Client: Which surface of the target, a KdsC family phosphatase from Gammaproteobacteria, does this nanobody cover?

Target: MRDKYTGIQLVLFDVDGVLTDGGLNITSEGEIYKQFNVKDGVAIALLKAHGIRTGVVSGKQSAALDYRCKQLALDVIITGCSDKLSAAQRLVSEMNIAPSQIVFVGDDIIDLSVMDFVGVSYSPADGHVLAKRRADIILECPGGAGVAREVAEHILFSRGLSLEEMYQPLLIKDERTIVVQ

Starting nanobody: QVQLVESGGGLVQAGGSLRLSCAASGRDLDDYVLGWFRQAPGKEREFVAAIEWDLGWPYYADSVKGRFTISRDNAKNTVYLQMNSLKPEDTAVYYCAAMDVTKGRLDNPENYEYWGQGTQVTVSS

Predicted starting complex, target first:
């Protein structure tokens, strides 16, 4: 049996309740801002340094989310999505990867079908009980508290890298300016 | 200085179970990975399992996945290796080892600075 973590090529995050604490900031004009964690920027850089692509799959769309996704240079940006499972299935075809090579991080009942579809699934500590029961790994971080970094580190440790060894590509001085928090 | 003392080895029949313990002393373990290696007669030392002390994350050699479980007890400064479904091929001296997190790969014995004396595990057919 091959190690399922070595084969991972793409990590997909839900946004609300995963990269955020789930709070919505809604005005009378519908515009919202979102609060993101700097640890997630380091996580994206870390995964990229190890050849793992990253993205989001969100049922919501906002200018704040669009800006964060571009700032982080994510490989996959799926927002305003009504059917997350269909979106994930299209990625398999479009990127020529297997479901077993995808990680998904979800926190609620609308994520269950995607969590069942991918090779490895995670839930934040404060995720819905059904999402946590379905996840392969339950994180110690709650949503918005650096979930992406914990996921990235767990994947790489599961590949046999010590915590400091996995960060070596980011500690090289000539590449320090590429890390976006 | 980290000092490591293994215990729990012995003779067991194939299909049986055994639990090894490794008591660590001398320093705070938060900066260490604790691992188990084994060496059969005439063979090189082989990686078995490792655990990152602070986070409790395990890593396993392919040959033992699903049969062995590594864990730790922070209060006792002790690492455990639960070995189930034992096979004659698991017969070896088992060593506990500690690696500073600044080293390299978890499965490379050269990265481990501290070693215990070993405990014999013998699996009879």
């Amino acid at each position: 049996m091959r190690d399922k973590y070595t084969g991972i090529q793409l990590v997909l995050f839900d946004v609300d309740g995963v990269l955020t604490d789930g709070g919505l900031n809604i005005t009378s004009e519908g515009e919202i801002y979102k609060q993101f964690n700097v640890k997630d920027g380091v996580a994206i850089a870390l995964l990229k340094a190890h050849g793992i692509r990253t993205g989001v799959v969100s049922g919501k769309q906002s200018a704040a989310l669009d800006y964060r996704c571009k700032q982080l240079a994510l490989d996959v940006i799926i927002t305003g999505c009504s059917d997350k499972l269909s979106a994930a299935q299209r990625l398999v075809s479009e990127m020529n990867i297997a479901p077993s090579q995808i990680v998904f991080v979800g926190d609620d009942i609308i994520d269950l079908s995607v969590m069942d579809f991918v090779g490895v699934s995670y839930s934040p500590a404060d995720g819905h009980v059904l999402a946590k029961r379905r996840a392969d790994i339950i994180l110690e971080c709650p949503g918005g508290a650096g979930v992406a970094r914990e996921v990235a580190e767990h994947i790489l440790f599961s590949r046999g890298l010590s915590l400091e060894e996995m960060y070596q590509p980011l500690l090289i001085k000539d590449e320090r300016t590429i890390v976006v928090q | 200085q980290v000092q490591l003392v293994e215990s729990g080895g012995g003779l067991v029949q194939a299909g049986g179970s055994l639990r090894l313990s490794c008591a660590a002393s001398g320093r705070d373990l938060d900066d260490y990975v604790l691992g188990w290696f084994r060496q059969a007669p005439g063979k090189e030392r082989e990686f078995v399992a490792a655990i990152e002390w602070d986070l409790g994350w395990p890593y396993y050699a392919d040959s033992v996945k699903g049969r062995f479980t590594i864990s730790r007890d922070n209060a006792k400064n002790t690492v455990y290796l639960q070995m189930n479904s034992l096979k004659p091929e698991d017969t070896a001296v088992y060593y506990c080892a500690a690696m500073d997190v600044t080293k390299g790969r978890l499965d490379n014995p050269e990265n481990y600075e501290y070693w215990g004396q070993g405990t014999q595990v013998t699996v009879s057919s």

Consultant: It covers a helix and the loop after it, near the C-terminus. The binder's CDR2 lies along target residues Glu153 to Gly160, while CDR3 follows the chain on to Glu164. Numbering is sequential along each chain, without an antibody scheme. All structures and binding outcomes here are model predictions, not measurements.

Client: Each candidate is compared with the parent, the best design so far. What does Ile51Leu/Arg105His do to the starting nanobody?

Consultant: Computed binding goes down. Ile51 in CDR2 has no steady contact, but Arg105 in CDR3 hydrogen-bonds to the target's Arg159 backbone and rests on Gly160. Histidine may be too short for that, though the candidate's pose is uncertain and either edit could be responsible.

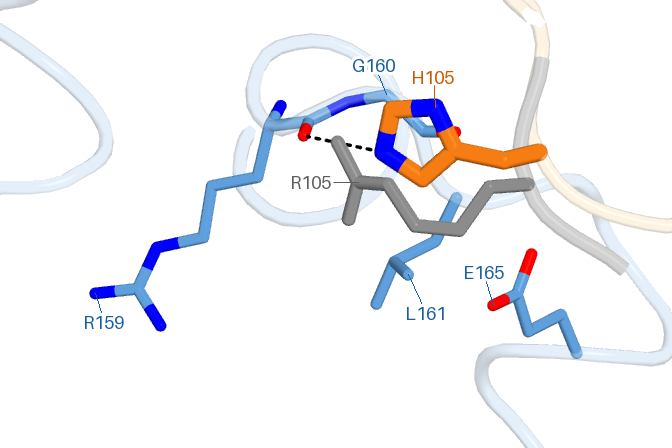
Arg105His near Arg159 and Gly160, with the old side chain gray, the new one orange and target residues blue. Dashes in these pictures mark polar contacts in a single prediction; the text counts only contacts that most of the models share.

Client: And Pro58Leu/Leu106Ile?

Consultant: Again computed binding goes down, with no reliable pose. Pro58 in CDR2 only grazes the target's Phe157, whereas Leu106 in CDR3 sits against Phe157, Gly160 and Ser162. Isoleucine's earlier branching may fit badly, or losing proline may loosen CDR2.

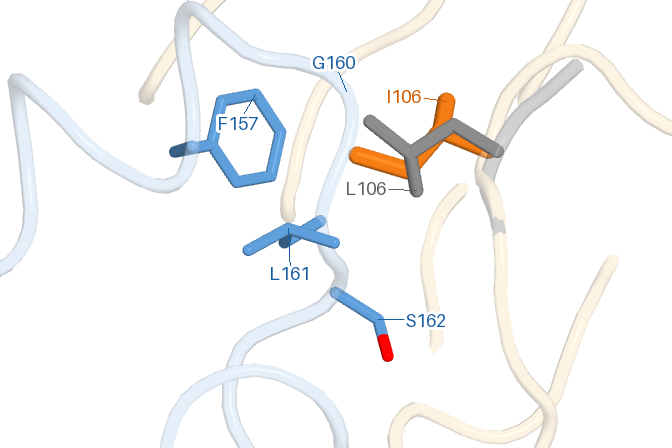
Leu106Ile beside target Phe157, Gly160 and Ser162.

Client: What about Glu52Asp?

Consultant: Computed binding goes up sharply, making this the parent. Both acids pack on the target's Phe157 from CDR2, so the contacts leave the gain unexplained. Perhaps the shorter one fits more easily beside the ring.

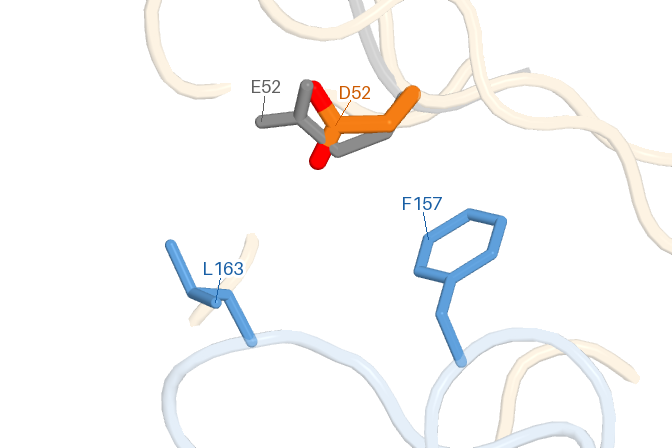
Glu52Asp with target Phe157 and Leu163.

Client: How does Tyr59Thr fare?

Consultant: It sends computed binding far down. The tyrosine in CDR2 spans the target's Ser158, Arg159 and Gly160, at the helix end. Threonine probably cannot cover that surface, and no dependable pose emerges.

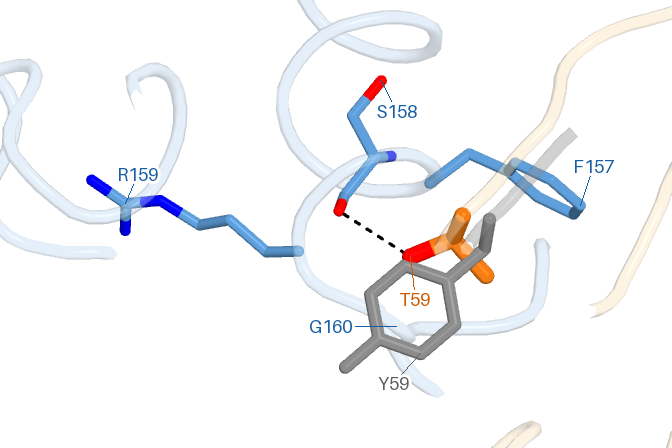
Tyr59Thr near target Ser158, Arg159 and Gly160.

Client: What happens with Asp52Ala/Gly104Lys?

Consultant: Computed binding goes down steeply. Ala52 still touches the target's Phe157, and Lys104 in CDR3 keeps glycine's backbone bonding to Ser162 while adding contact with Glu165. Binder Arg105 also bonds to Glu165, but Val101 loses its bond to Ser162 and Thr102 leaves Glu164. CDR3 may be shifting, though neither edit is isolated.

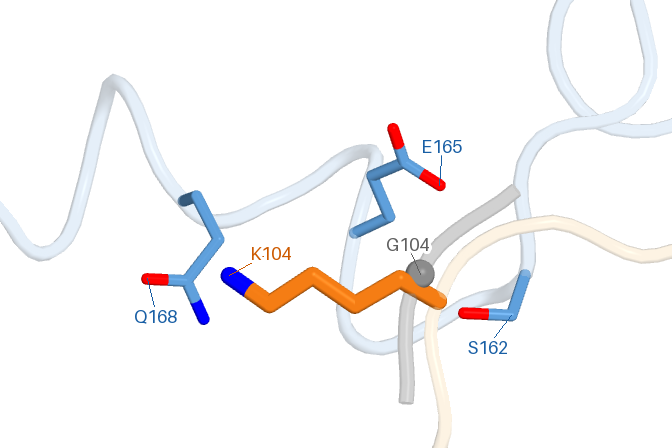
Gly104Lys with target Ser162, Glu165 and Gln168.

Client: And Arg105Lys?

Consultant: Computed binding goes a long way down. Lysine keeps the charge but loses the hydrogen bond to the target's Arg159 backbone, merely brushing Gly160 and Leu161. Arginine's reach and guanidinium group seem to matter more than charge alone.

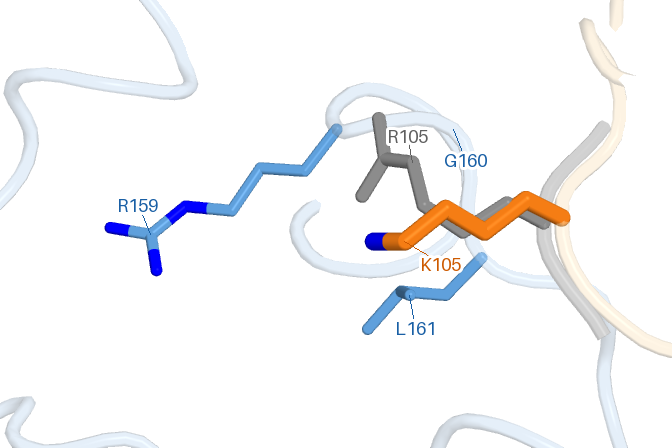
Arg105Lys beside target Arg159, Gly160 and Leu161.

Client: What does Met99Lys/Val101Tyr do?

Consultant: Computed binding goes up, and both CDR3 edits join the parent. Lys99 hydrogen-bonds to the target's Ser162, which methionine hardly reached. Tyr101 gives up valine's backbone bond to Ser162 and lays its ring on hydrophobic Leu163. Binder Thr102 gains a backbone pairing with Glu164, while Leu106 leaves Leu161 and Ser162. Either edit could account for the gain.

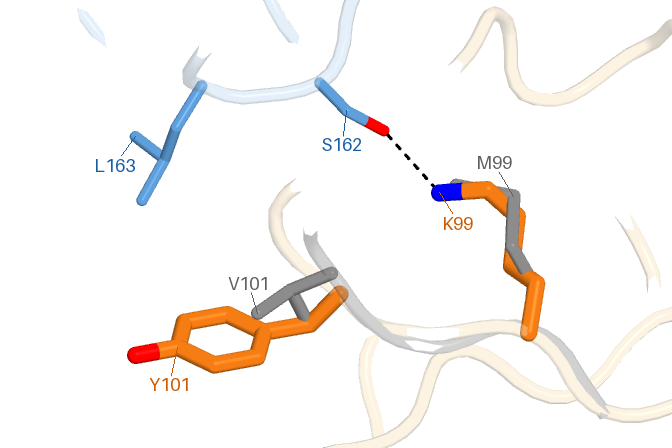
Val101Tyr and Met99Lys near target Ser162 and Leu163, with the old binder laid onto the new pose.

Client: And Pro58Met/Tyr101Thr?

Consultant: Computed binding goes down heavily, and the pose is uncertain. The candidate removes both the ring resting on the target's Leu163 and the proline skimming Phe157, so the cause is ambiguous.

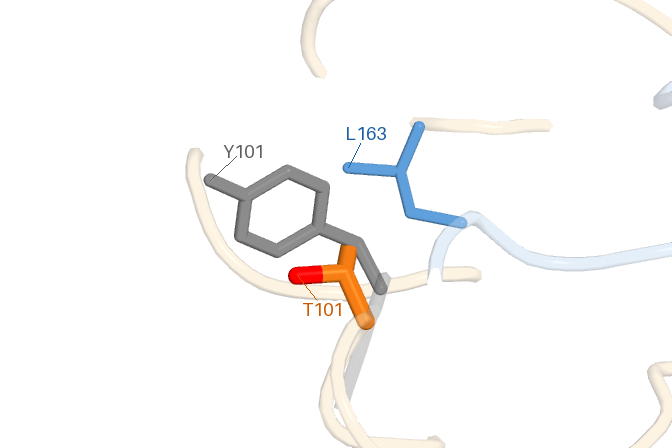
Tyr101Thr near target Leu163, overlaid on the parent's pose.

Client: What about Pro58Arg alone?

Consultant: That takes computed binding far down, without a trustworthy pose. Proline's faint contact with the target's Phe157 hardly explains this; its rigid ring may instead shape the backbone between binder Trp57 and Tyr59.

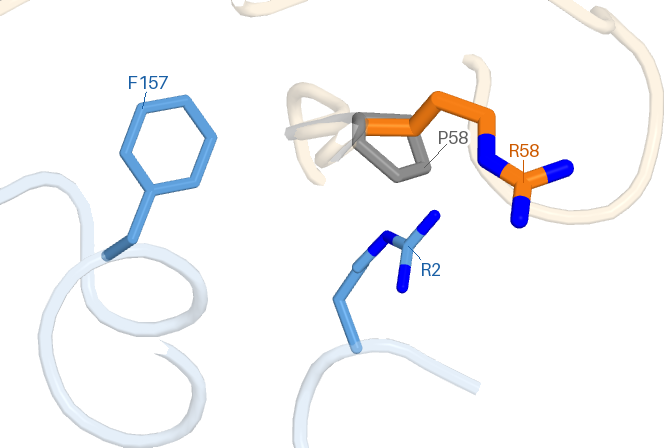
Pro58Arg with target Arg2 and Phe157, overlaid on the parent's pose.

Client: And Pro58Trp?

Consultant: Computed binding goes down sharply here too, with placement again unclear. An aromatic replacement failing like a charged one suggests a need for proline's shape or small size.

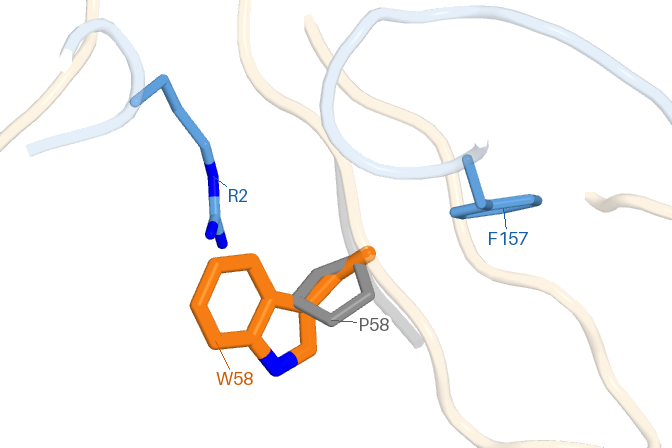
Pro58Trp with target Arg2 and Phe157, overlaid on the parent's pose.

Client: How does Leu106Asp fare?

Consultant: Computed binding goes down by a wide margin, and no convincing pose remains. Leucine covers the target's Phe157 and Gly160 and pairs backbones with Gly160. Burying a carboxylate against that ring and backbone is probably costly.

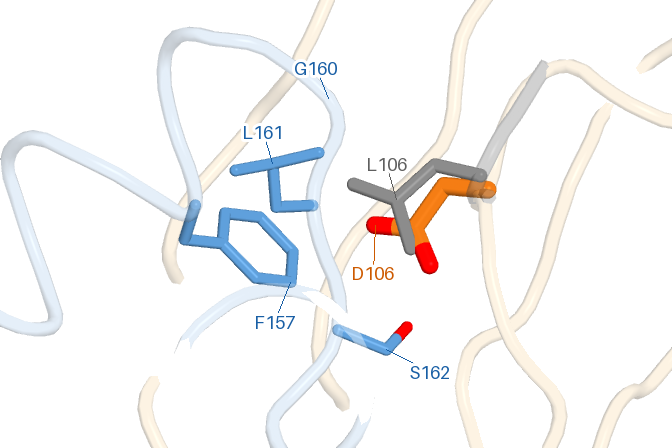
Leu106Asp among target Phe157, Gly160, Leu161 and Ser162, overlaid on the parent's pose.

Client: What does Asp52Leu do?

Consultant: Computed binding goes up, so the parent takes Leu52. Position 52 still packs on the target's Phe157, now with a hydrocarbon side chain that plausibly suits the ring better. Binder Tyr101 also gains contact with Phe157 and Ser162, including a backbone hydrogen bond to the serine.

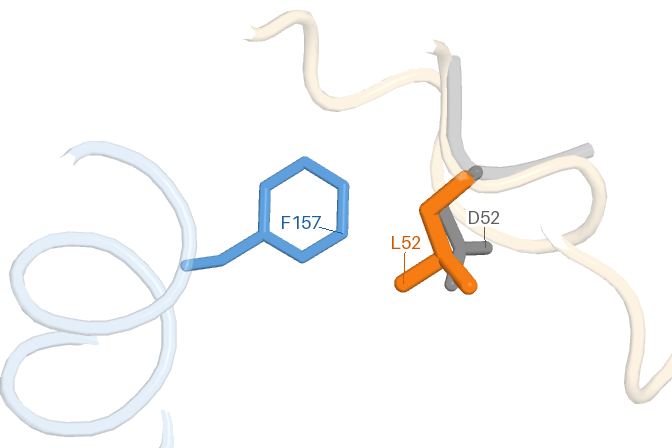
Asp52Leu against target Phe157.

Client: And Arg105Gly?

Consultant: Computed binding goes down markedly. Glycine's backbone bonds to the target's Glu165, but arginine's hold on Arg159 and Gly160 disappears. Binder Lys99 and Tyr101 also lose Ser162, suggesting that arginine steadies the rest of CDR3.

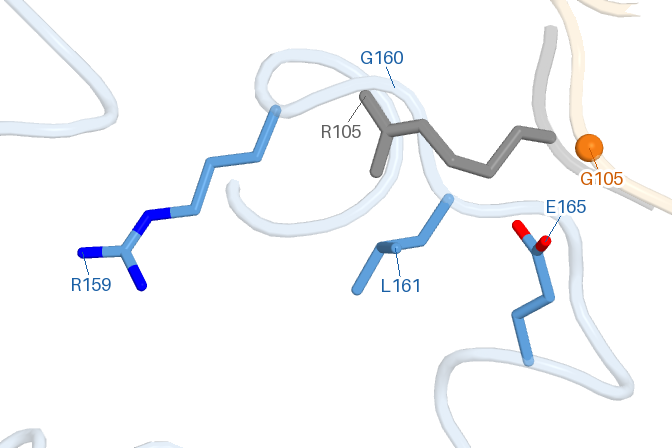
Arg105Gly with target Arg159, Gly160 and Glu165.

Client: What happens with Leu55Lys/Leu106His?

Consultant: Computed binding goes up, and this candidate becomes the parent. In CDR2, Lys55 turns leucine's packing on the target's Glu140 into a salt bridge. His106 keeps leucine's contacts, extends to Leu161 and Ser162, and hydrogen-bonds to Leu161's backbone, which a leucine side chain cannot do. Binder Val33 in CDR1 now meets Phe157, and Thr102 bonds to Ser162 as Lys99 and Tyr101 release it. The edits' shares cannot be separated.

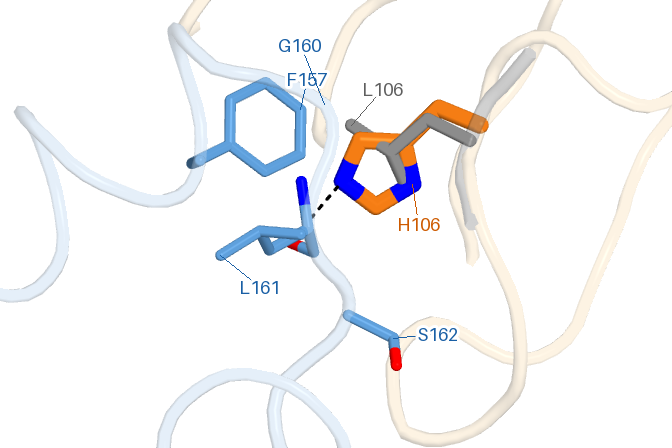
Leu106His among target Phe157, Gly160, Leu161 and Ser162.

Client: And Lys55Tyr?

Consultant: Computed binding stays about level, so the parent keeps lysine. Tyrosine trades the salt bridge for packing on the target's Glu140 and Glu150, apparently an even exchange.

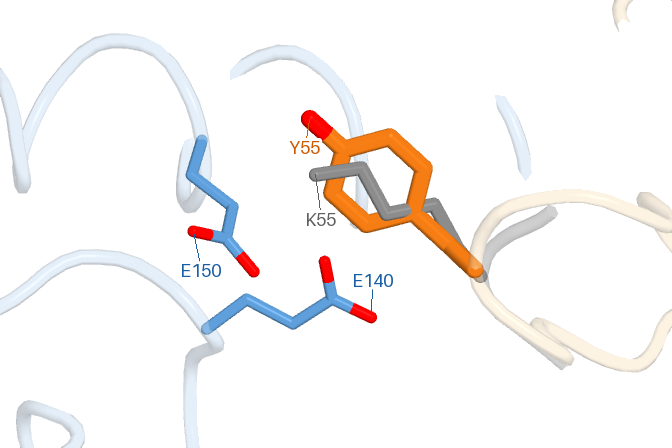
Lys55Tyr near target Glu140 and Glu150.

Client: What about Arg105Asp?

Consultant: Computed binding goes down. Aspartate retains a backbone bond to the target's Glu165 but brings a like charge close to it, which probably repels, and loses Arg159 and Gly160. Binder Thr102 gains Leu163, while Tyr101 slips off Met166.

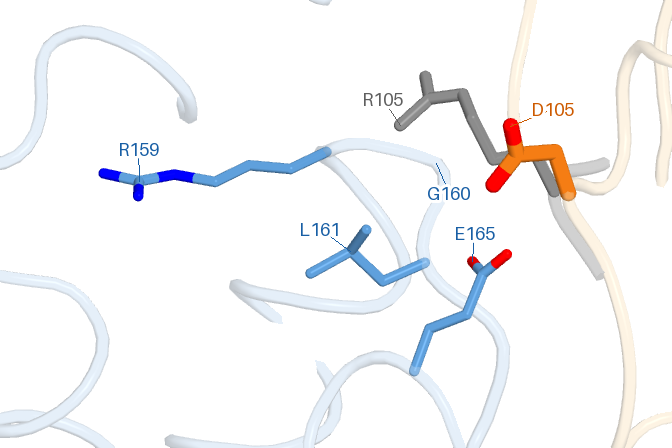
Arg105Asp with target Arg159, Gly160 and Glu165.

Client: How does Tyr101Arg fare?

Consultant: Computed binding is essentially unchanged, and tyrosine stays. Arginine gives up packing on the target's Phe157, Leu163 and Met166, and backbone pairing with Leu163, for a backbone bond to Ser162. Binder Thr102 and Arg105 lose hydrogen bonds while Lys99, Gly104 and His106 gain them, which may compensate.

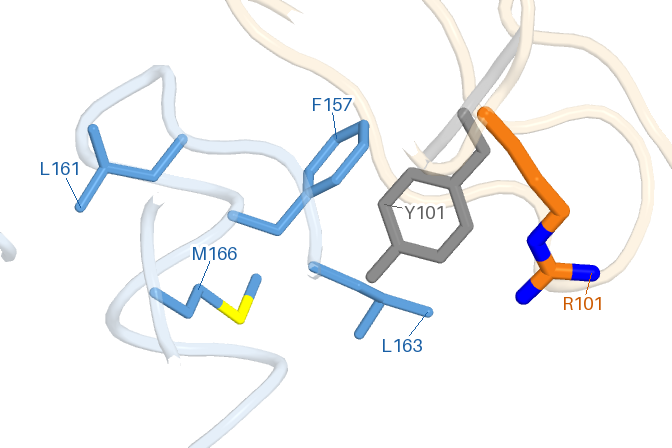
Tyr101Arg near target Phe157, Leu163 and Met166.

Client: And Pro58Ile/Gly104Arg?

Consultant: Computed binding goes down. Ile58 skims the target's Phe157 and Ser158 as proline does, and Arg104 keeps the backbone bond to Ser162. However, binder Tyr101 loses Met166 and its backbone pairing with Leu163, and Thr102 loses its bond to Ser162. Either edit might disturb the loops' shape.

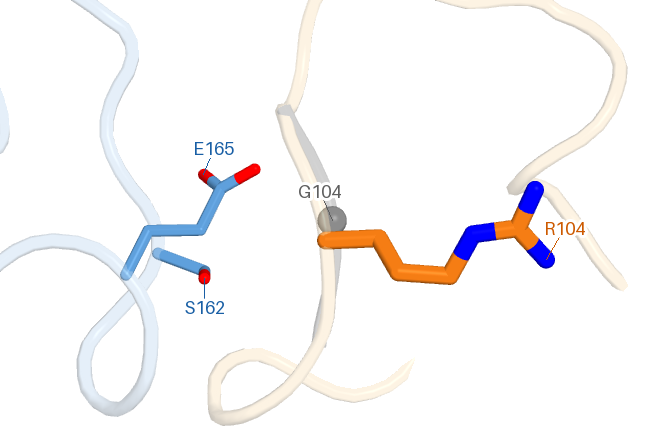
Gly104Arg beside target Ser162 and Glu165.

Client: Which design is best overall?

Consultant: The one carrying Glu52Leu/Leu55Lys/Met99Lys/Val101Tyr/Leu106His. Its computed binding is far above the start's, and its interface is confidently predicted.

Final nanobody: QVQLVESGGGLVQAGGSLRLSCAASGRDLDDYVLGWFRQAPGKEREFVAAILWDKGWPYYADSVKGRFTISRDNAKNTVYLQMNSLKPEDTAVYYCAAKDYTKGRHDNPENYEYWGQGTQVTVSS

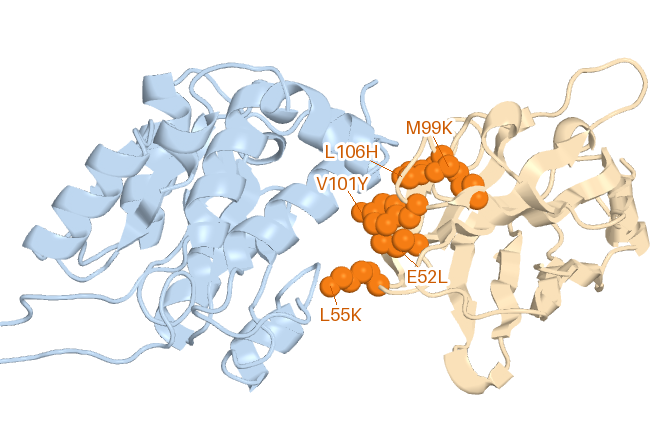
The whole final complex, with the target pale blue, the binder pale orange and side chains that differ from the start as orange spheres.

Client: What does this target want from a binder?

Consultant: The predictions favor surrounding the target's Phe157 with uncharged side chains: binder Val33, Leu52, Trp57, Tyr101 and His106. They also favor hydrogen bonding along the target's Arg159 to Glu165, through the Arg105 and His106 side chains and CDR3's backbone. Binder Tyr59 supplies a broad ring over the helix end, and framework Lys65 forms a salt bridge with the target's Asp3, though neither Lys65 nor Trp57 is varied.

There is latitude at binder position 55, where lysine or tyrosine suits the acidic patch, and at 101, where arginine matches tyrosine. The predictions argue against replacing Pro58 or Arg105, shrinking Tyr59, or putting an acid at 106. Long basic side chains at 104 also look unfavorable, though they appear only alongside other edits.